# Swapping residues in a nanobody against a ribosome recycling factor domain

The target was a ribosome recycling factor domain-containing protein from Pseudomonadota, and the sequence shown may be just one domain of it.

Target sequence: MNDEFDIENIRKRMNGALESVKNDFKSLRTGRASSSILDNITVEVYGSKLPISQCATINIPEPRLITINVWDKENVSAIEKSIQNSGLGINPVTEGNLITSSIT

Starting nanobody: QVQLVESGGGLVRTGGSLRLSCAASGSDSGIAIAKWYRQAPGLQREWIATILRDGTAVYASSVEGRFTGSRENEETVYLYLNNLEPEDTAVYYCEVIALATGESYWGQGTQVTVSS

All structures and outcomes described here came from computation, and none was measured in an experiment. Residues are numbered sequentially along each chain, not by an antibody scheme.

## The site

In the starting model, the target presented two aromatic loop residues, Tyr46 and Trp71. The binder's Lys35, Trp47, Thr50, Leu52 and Val58 gathered around Tyr46, while its Ala32, Ile33, Arg53, Ile97 and Leu99 lay against Trp71. Lys35 also formed salt bridges with the target's Asp72 and Glu74. Nearby, the binder's Leu52 touched Leu50 on a target strand, and its Asp54 hydrogen-bonded to Gln54 in a target helix.

Each trial applied one or more swaps to the parent sequence, meaning the best design so far, and was judged against it.

## Trial 1: L52D, I97L and G102A

Together, L52D, I97L and G102A made predicted binding far weaker. In the parent sequence, Leu52 of CDR2 touched the target's Tyr46 and Leu50. In CDR3, Ile97 met the target's Trp71 and Asp72, and Gly102 grazed its Trp71 and Asn97. The variant could not be placed reliably. Putting a charged aspartate into a hydrophobic contact was a plausible cause, but the swaps were not separated.

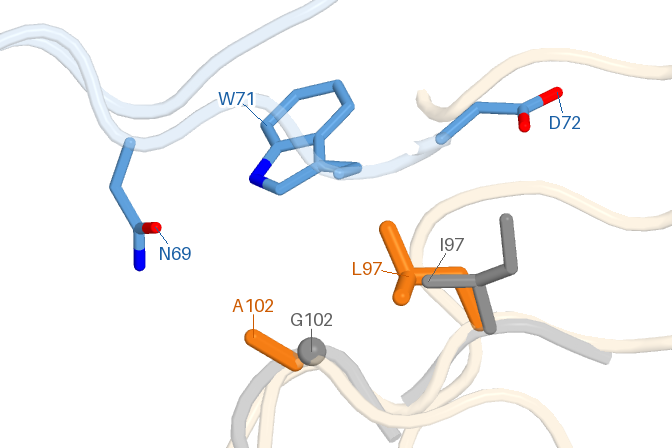
I97L and G102A laid onto the earlier pose, with old side chains gray, new ones orange and the target's Asn69, Trp71 and Asp72 blue. Here and below, any dashes link polar atoms that lie close in one sampled model; the text follows the consensus of the predictions, so the two can differ.

## Trial 2: V58Y

With V58Y, predicted binding was much weaker. The compact CDR2 valine had rested against the target's Tyr46, and with tyrosine no dependable pose emerged. There may have been too little room for another ring.

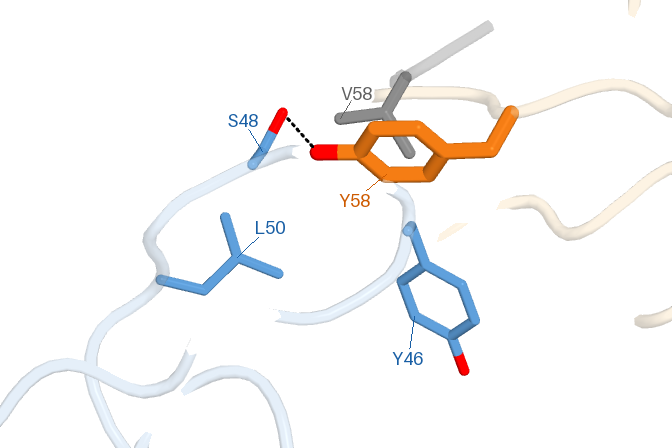
V58Y beside the target's Tyr46, Ser48 and Leu50.

## Trial 3: I97Y

The swap I97Y left predicted binding about the same and was not kept. Like isoleucine, tyrosine lay against the target's Trp71 and Asp72, and it added a hydrogen bond to Asp72. Elsewhere, binder Leu52 lost the target's Tyr46, and backbone hydrogen bonds from binder Arg53 and Asp54 replaced Asp54's earlier bond to target Gln54. Gains and losses may have cancelled.

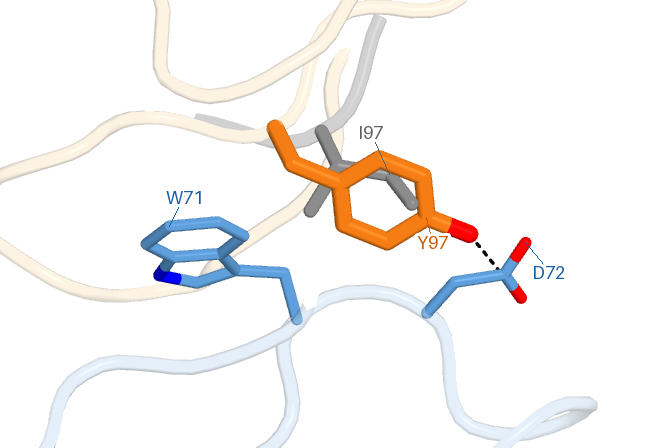
I97Y with the target's Trp71 and Asp72.

## Trial 4: K35N

K35N gave far weaker predicted binding. This CDR1 lysine had touched the target's Tyr46 and paired with its Asp72 and Glu74. Asparagine is shorter and uncharged, so it cannot make those salt bridges, which probably explains why no convincing complex was found.

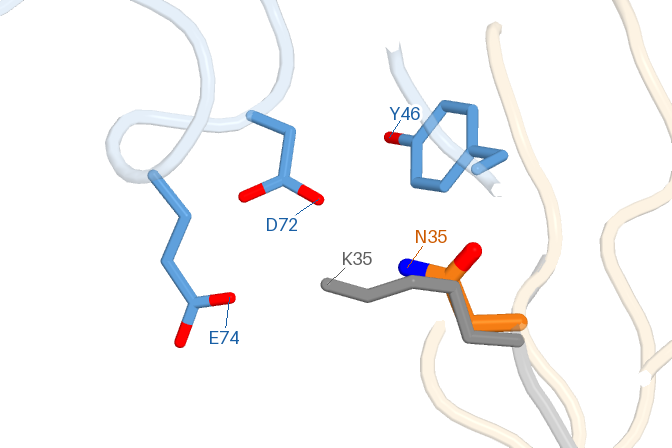
K35N near the target's Tyr46, Asp72 and Glu74.

## Trial 5: I33A

After the I33A swap, predicted binding was weaker. Ile33 in CDR1 had leaned on the target's Trp71, whereas alanine made no lasting contact. A lone methyl group was apparently too short to reach the indole ring.

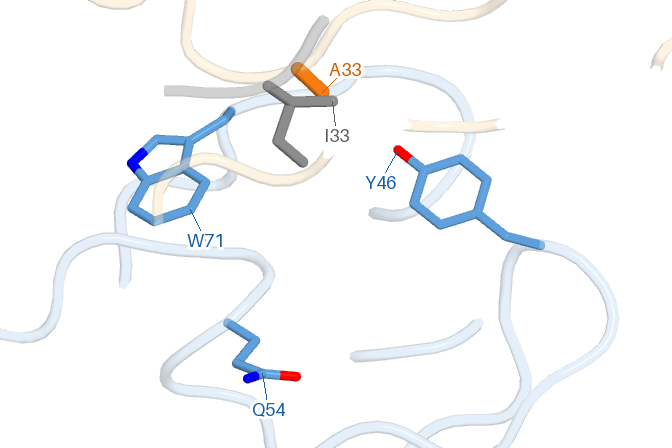
I33A with the target's Tyr46, Gln54 and Trp71.

## Trial 6: L52I

L52I weakened predicted binding. Leucine had spanned the target's Tyr46 and Leu50, while isoleucine kept Leu50 but traded Tyr46 for Gln54. The two side chains are equal in size and branch at different carbons, so shape seemed to matter beyond hydrophobicity alone.

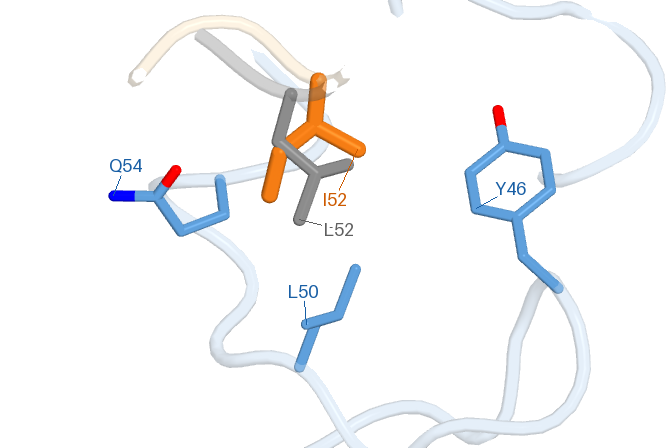
L52I among the target's Tyr46, Leu50 and Gln54.

## Trial 7: I97V

The I97V variant had weaker predicted binding. Valine, a carbon smaller than isoleucine, still touched the target's Trp71 but no longer its Asp72, and binder Leu52 came away from target Tyr46. Since the larger tyrosine had been tolerated, position 97 appeared to need enough reach to meet Asp72.

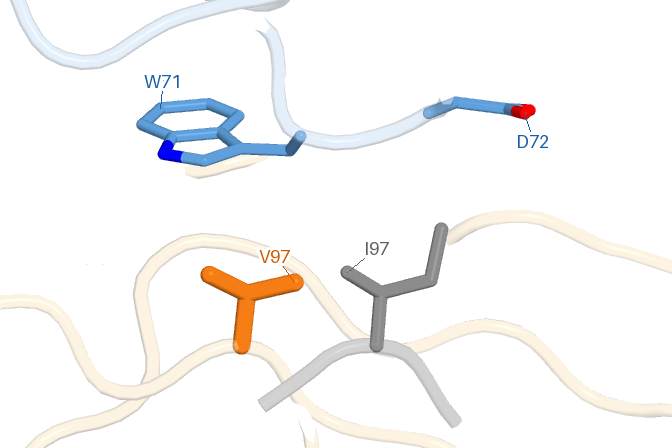
I97V next to the target's Trp71 and Asp72.

## Trial 8: Y59P

Y59P made predicted binding stronger and entered the parent sequence. Neither tyrosine nor proline at this CDR2 position kept steady contact with the target, so the contacts did not explain the gain. Proline restricts the backbone and might have steadied the stretch carrying the binder's Val58.

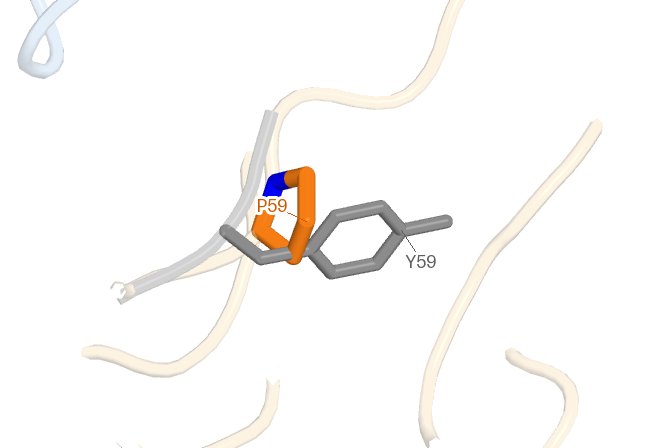
Y59P, with no target residue near enough to be drawn.

## Trial 9: T50S

With T50S, predicted binding became far weaker. Threonine and serine at this CDR2 position both sat against the target's Tyr46, leaving no obvious reason for so large a drop. Serine keeps the hydroxyl but lacks a methyl group, which may have loosened the fit in this particular parent sequence.

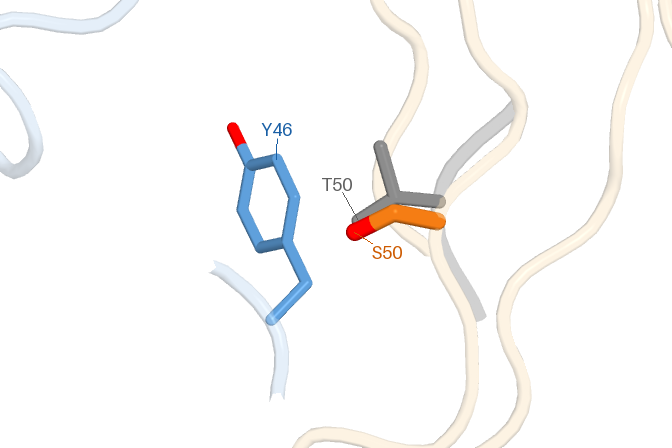
T50S beside the target's Tyr46.

## Trial 10: R53Y, L99R and G102P

Combining R53Y, L99R and G102P left predicted binding essentially unchanged, and the parent sequence stood. In CDR2, Tyr53 kept arginine's contact with the target's Trp71 and also reached its Gln54. In CDR3, Arg99 touched Trp71 as leucine had, and Pro102 settled against the ring that glycine had only brushed. Perhaps offsetting this, binder Trp47 and Val58 lost target Tyr46, and binder Asp54 stopped packing against Gln54.

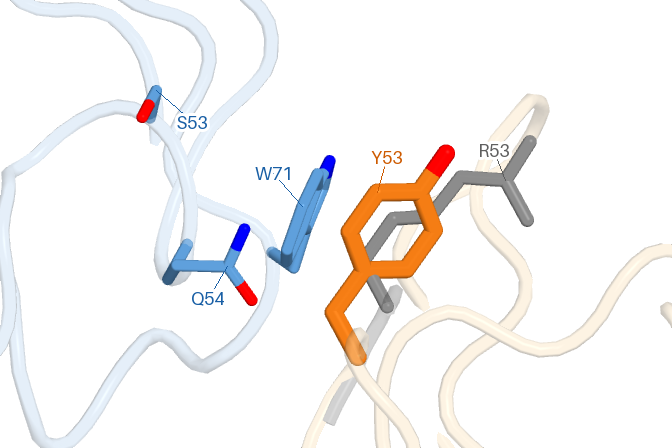
R53Y with the target's Ser53, Gln54 and Trp71.

## Trial 11: T50S, I97K and G102T

Together, T50S, I97K and G102T strengthened predicted binding, and all three were carried forward. Ser50 stayed against the target's Tyr46. Lys97 retained isoleucine's contacts with the target's Trp71 and Asp72 and added a salt bridge to Asp72, while Thr102 met Trp71 more fully than glycine had.

Lysine suits such a spot because its hydrocarbon stem can lie along a ring while its charged tip meets an acid. Still, no single swap could be credited. T50S had been very costly alone, so either its partners outweighed it or its effect depended on them.

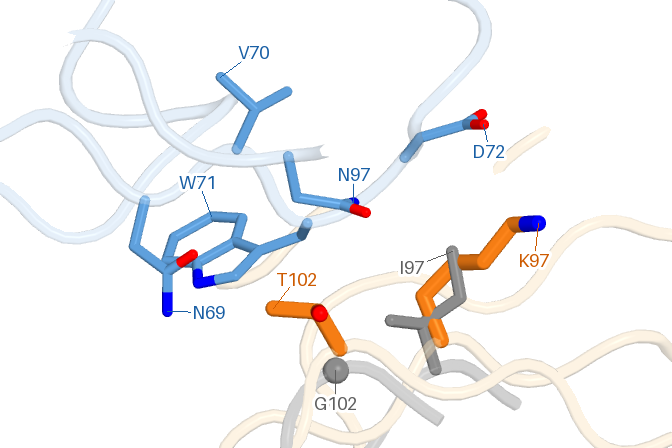
I97K and G102T with the target's Asn69, Val70, Trp71, Asp72 and Asn97.

## Trial 12: A32P, K35R and K97R

The set A32P, K35R and K97R produced much weaker predicted binding. Ala32 in CDR1 had touched the target's Trp71, and both lysines had paired with its Asp72, Lys35 with Glu74 too. The variant had no trustworthy pose despite keeping both charges. Bulkier arginines or a proline-distorted loop could have been responsible.

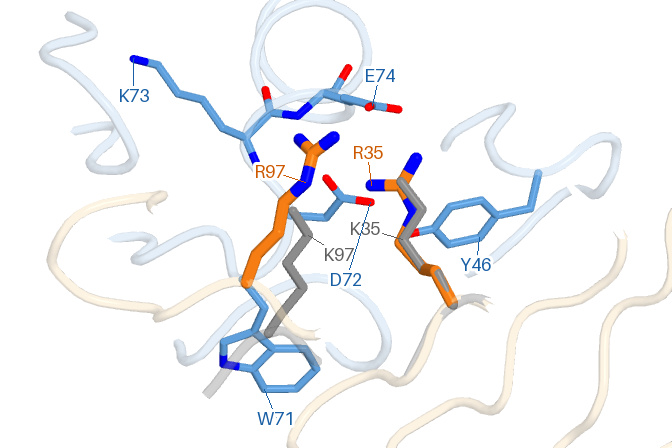
K97R and K35R laid onto the earlier pose, with the target's Tyr46, Trp71, Asp72, Lys73 and Glu74.

## Trial 13: S50G, K97G and T102D

When S50G, K97G and T102D were combined, predicted binding was far weaker. The glycines removed side chains that had met the target's Tyr46, Trp71 and Asp72, and aspartate replaced a threonine that had rested on Trp71. No reliable pose remained. Lost packing, the missing salt bridge and a new negative charge near an acidic patch may all have contributed.

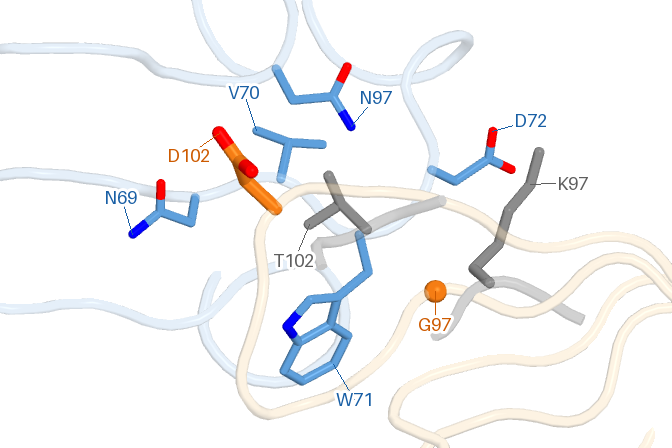
T102D and K97G with the target's Asn69, Val70, Trp71, Asp72 and Asn97.

## Trial 14: K35R

On its own, K35R made predicted binding far weaker. Lysine had fitted against the target's Tyr46 and Asp72 while forming salt bridges to Asp72 and Glu74, and the arginine variant could not be positioned with any certainty. Taken with K35N, this suggested that the position needed both positive charge and lysine's slim shape. This swap could also have sufficed for the loss in trial 12.

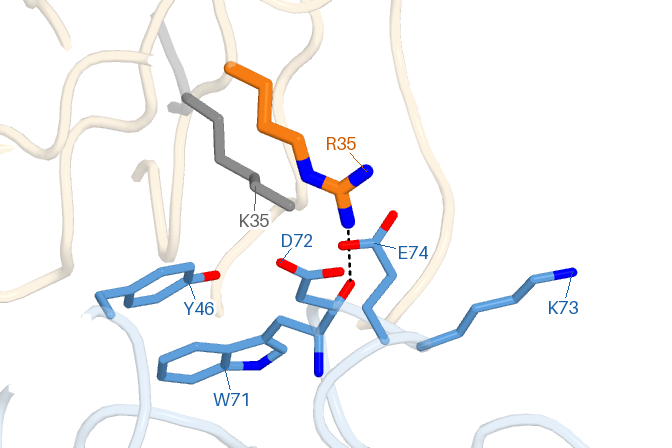
K35R among the target's Tyr46, Trp71, Asp72, Lys73 and Glu74.

## Trial 15: S50T, R53F and T102G

S50T, R53F and T102G led to much weaker predicted binding, and the pose shifted. Phe53 stayed on the target's Trp71 as arginine had. Unlike serine, Thr50 missed the target's Tyr46 and only grazed its Asp72. Gly102 gave up threonine's packing and merely skimmed the target's Thr57, Asn69 and Trp71.

Binder Ile33 gained target Asp72, and binder Leu99 and Thr101 made backbone hydrogen bonds to Thr57 and Asn69, respectively. These apparently did not compensate for the losses: binder Lys35 parted from target Glu74, binder Trp47 from target Tyr46, and binder Leu52 from target Leu50.

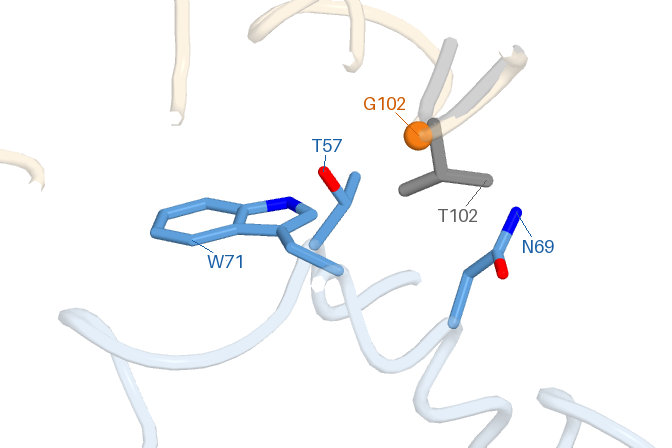
T102G, with the old binder laid onto the new pose, near the target's Thr57, Asn69 and Trp71.

## Trial 16: L52F

Following L52F, predicted binding was weaker. Phenylalanine kept the target's Leu50 and reached its Val45 and Cys55, but left Tyr46. Binder Arg53 and Thr56 picked up target Gln54 and Leu50. Meanwhile, the binder's Ser50 lost Tyr46, its Thr102 lost target Trp71, and its Lys97 lost the salt bridge to target Asp72. As with L52I, new contacts seemed a poor exchange for leucine's fit against Tyr46.

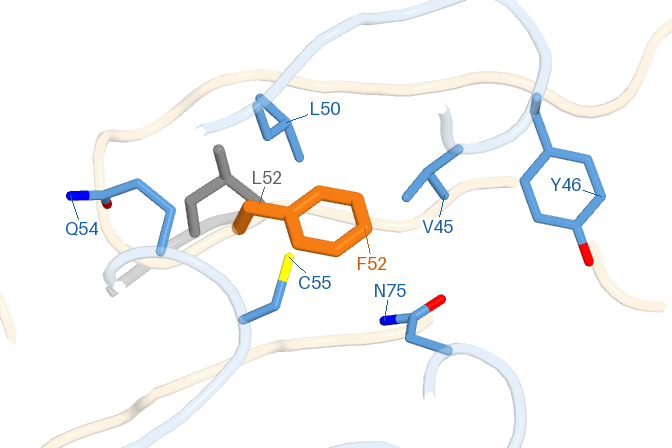
L52F with the target's Val45, Tyr46, Leu50, Gln54, Cys55 and Asn75.

## Trial 17: L99F

The L99F swap left predicted binding far weaker. Phenylalanine touched the target's Trp71 just as leucine had, but binder Trp47 and Ser50 both lost target Tyr46. The rigid ring may have nudged the binder enough to loosen another part of the interface.

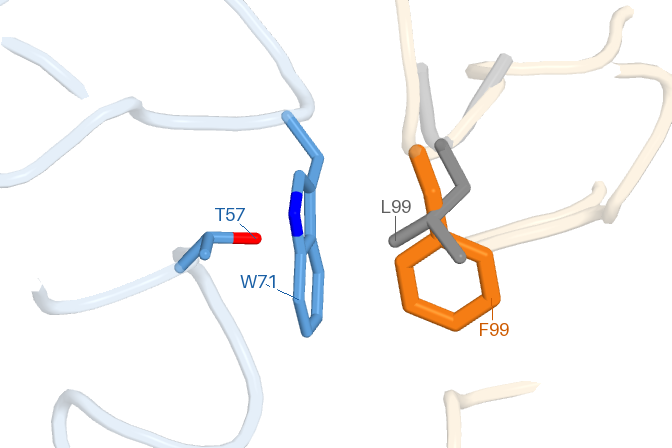
L99F beside the target's Thr57 and Trp71.

## Trial 18: T102N

T102N greatly weakened predicted binding. Where threonine had rested on the target's Trp71, asparagine touched and hydrogen-bonded to its Asn69. Binder Lys97 lost both its packing and its salt bridge with target Asp72, and binder Ser50 lost target Tyr46. The new hydrogen bond was probably worth less than the contacts that disappeared.

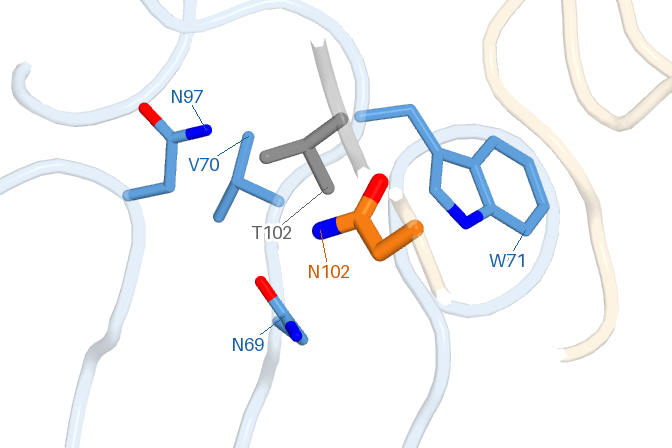
T102N with the target's Asn69, Val70, Trp71 and Asn97.

## Trial 19: A34G

With A34G, predicted binding was stronger, and the swap was kept. Neither residue at this CDR1 position made a persistent target contact, so the contacts offered no explanation. Glycine's backbone freedom might have helped its binder neighbours, Ile33 and Lys35, settle against the target.

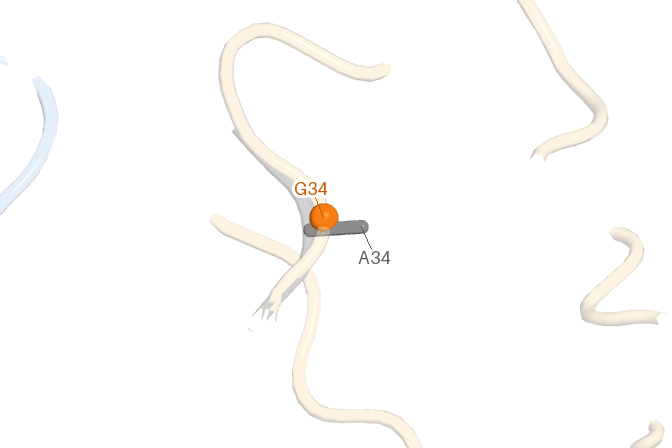
A34G, with no target residue close enough to show.

## The final design

The best design overall carried A34G, T50S, Y59P, I97K and G102T. Its predicted binding was far stronger than that of the starting nanobody, and its interface was modelled with confidence.

Final nanobody: QVQLVESGGGLVRTGGSLRLSCAASGSDSGIAIGKWYRQAPGLQREWIASILRDGTAVPASSVEGRFTGSRENEETVYLYLNNLEPEDTAVYYCEVKALATTESYWGQGTQVTVSS

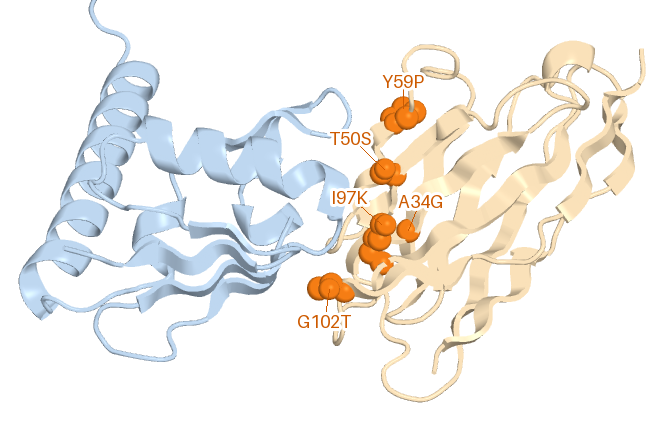
The whole final complex, with the target pale blue, the binder pale orange and the side chains that differ from the start as orange spheres.

## What this target wants from a binder

The predictions favored a binder that covered the target's Tyr46 and Trp71 at once while pairing with its Asp72 and Glu74. Lysine at binder position 35 met both acids, and neither asparagine nor arginine could replace it. Position 97 favored a side chain long enough to reach Asp72, with lysine part of the best combination.

Around the target's Trp71, the favored binder placed Ala32, Ile33, Arg53, Lys97, Leu99 and Thr102. Single swaps supported isoleucine over alanine at 33, leucine over phenylalanine at 99, and threonine over asparagine at 102. Around the target's Tyr46, it used Ile33, framework Trp47, Ser50, Leu52 and Val58, with Asp54 holding target Gln54 nearby. Leucine's shape was preferred at 52 and compact valine at 58, while serine at 50 was favored only alongside Lys97 and Thr102. The binder's Gly34 and Pro59 improved predicted binding without steady target contact.

The predictions argued against aromatic rings at binder positions 52, 58 and 99, against trimming 33 or 97, and against gaining peripheral contacts at the expense of the target's Tyr46 or the salt bridges.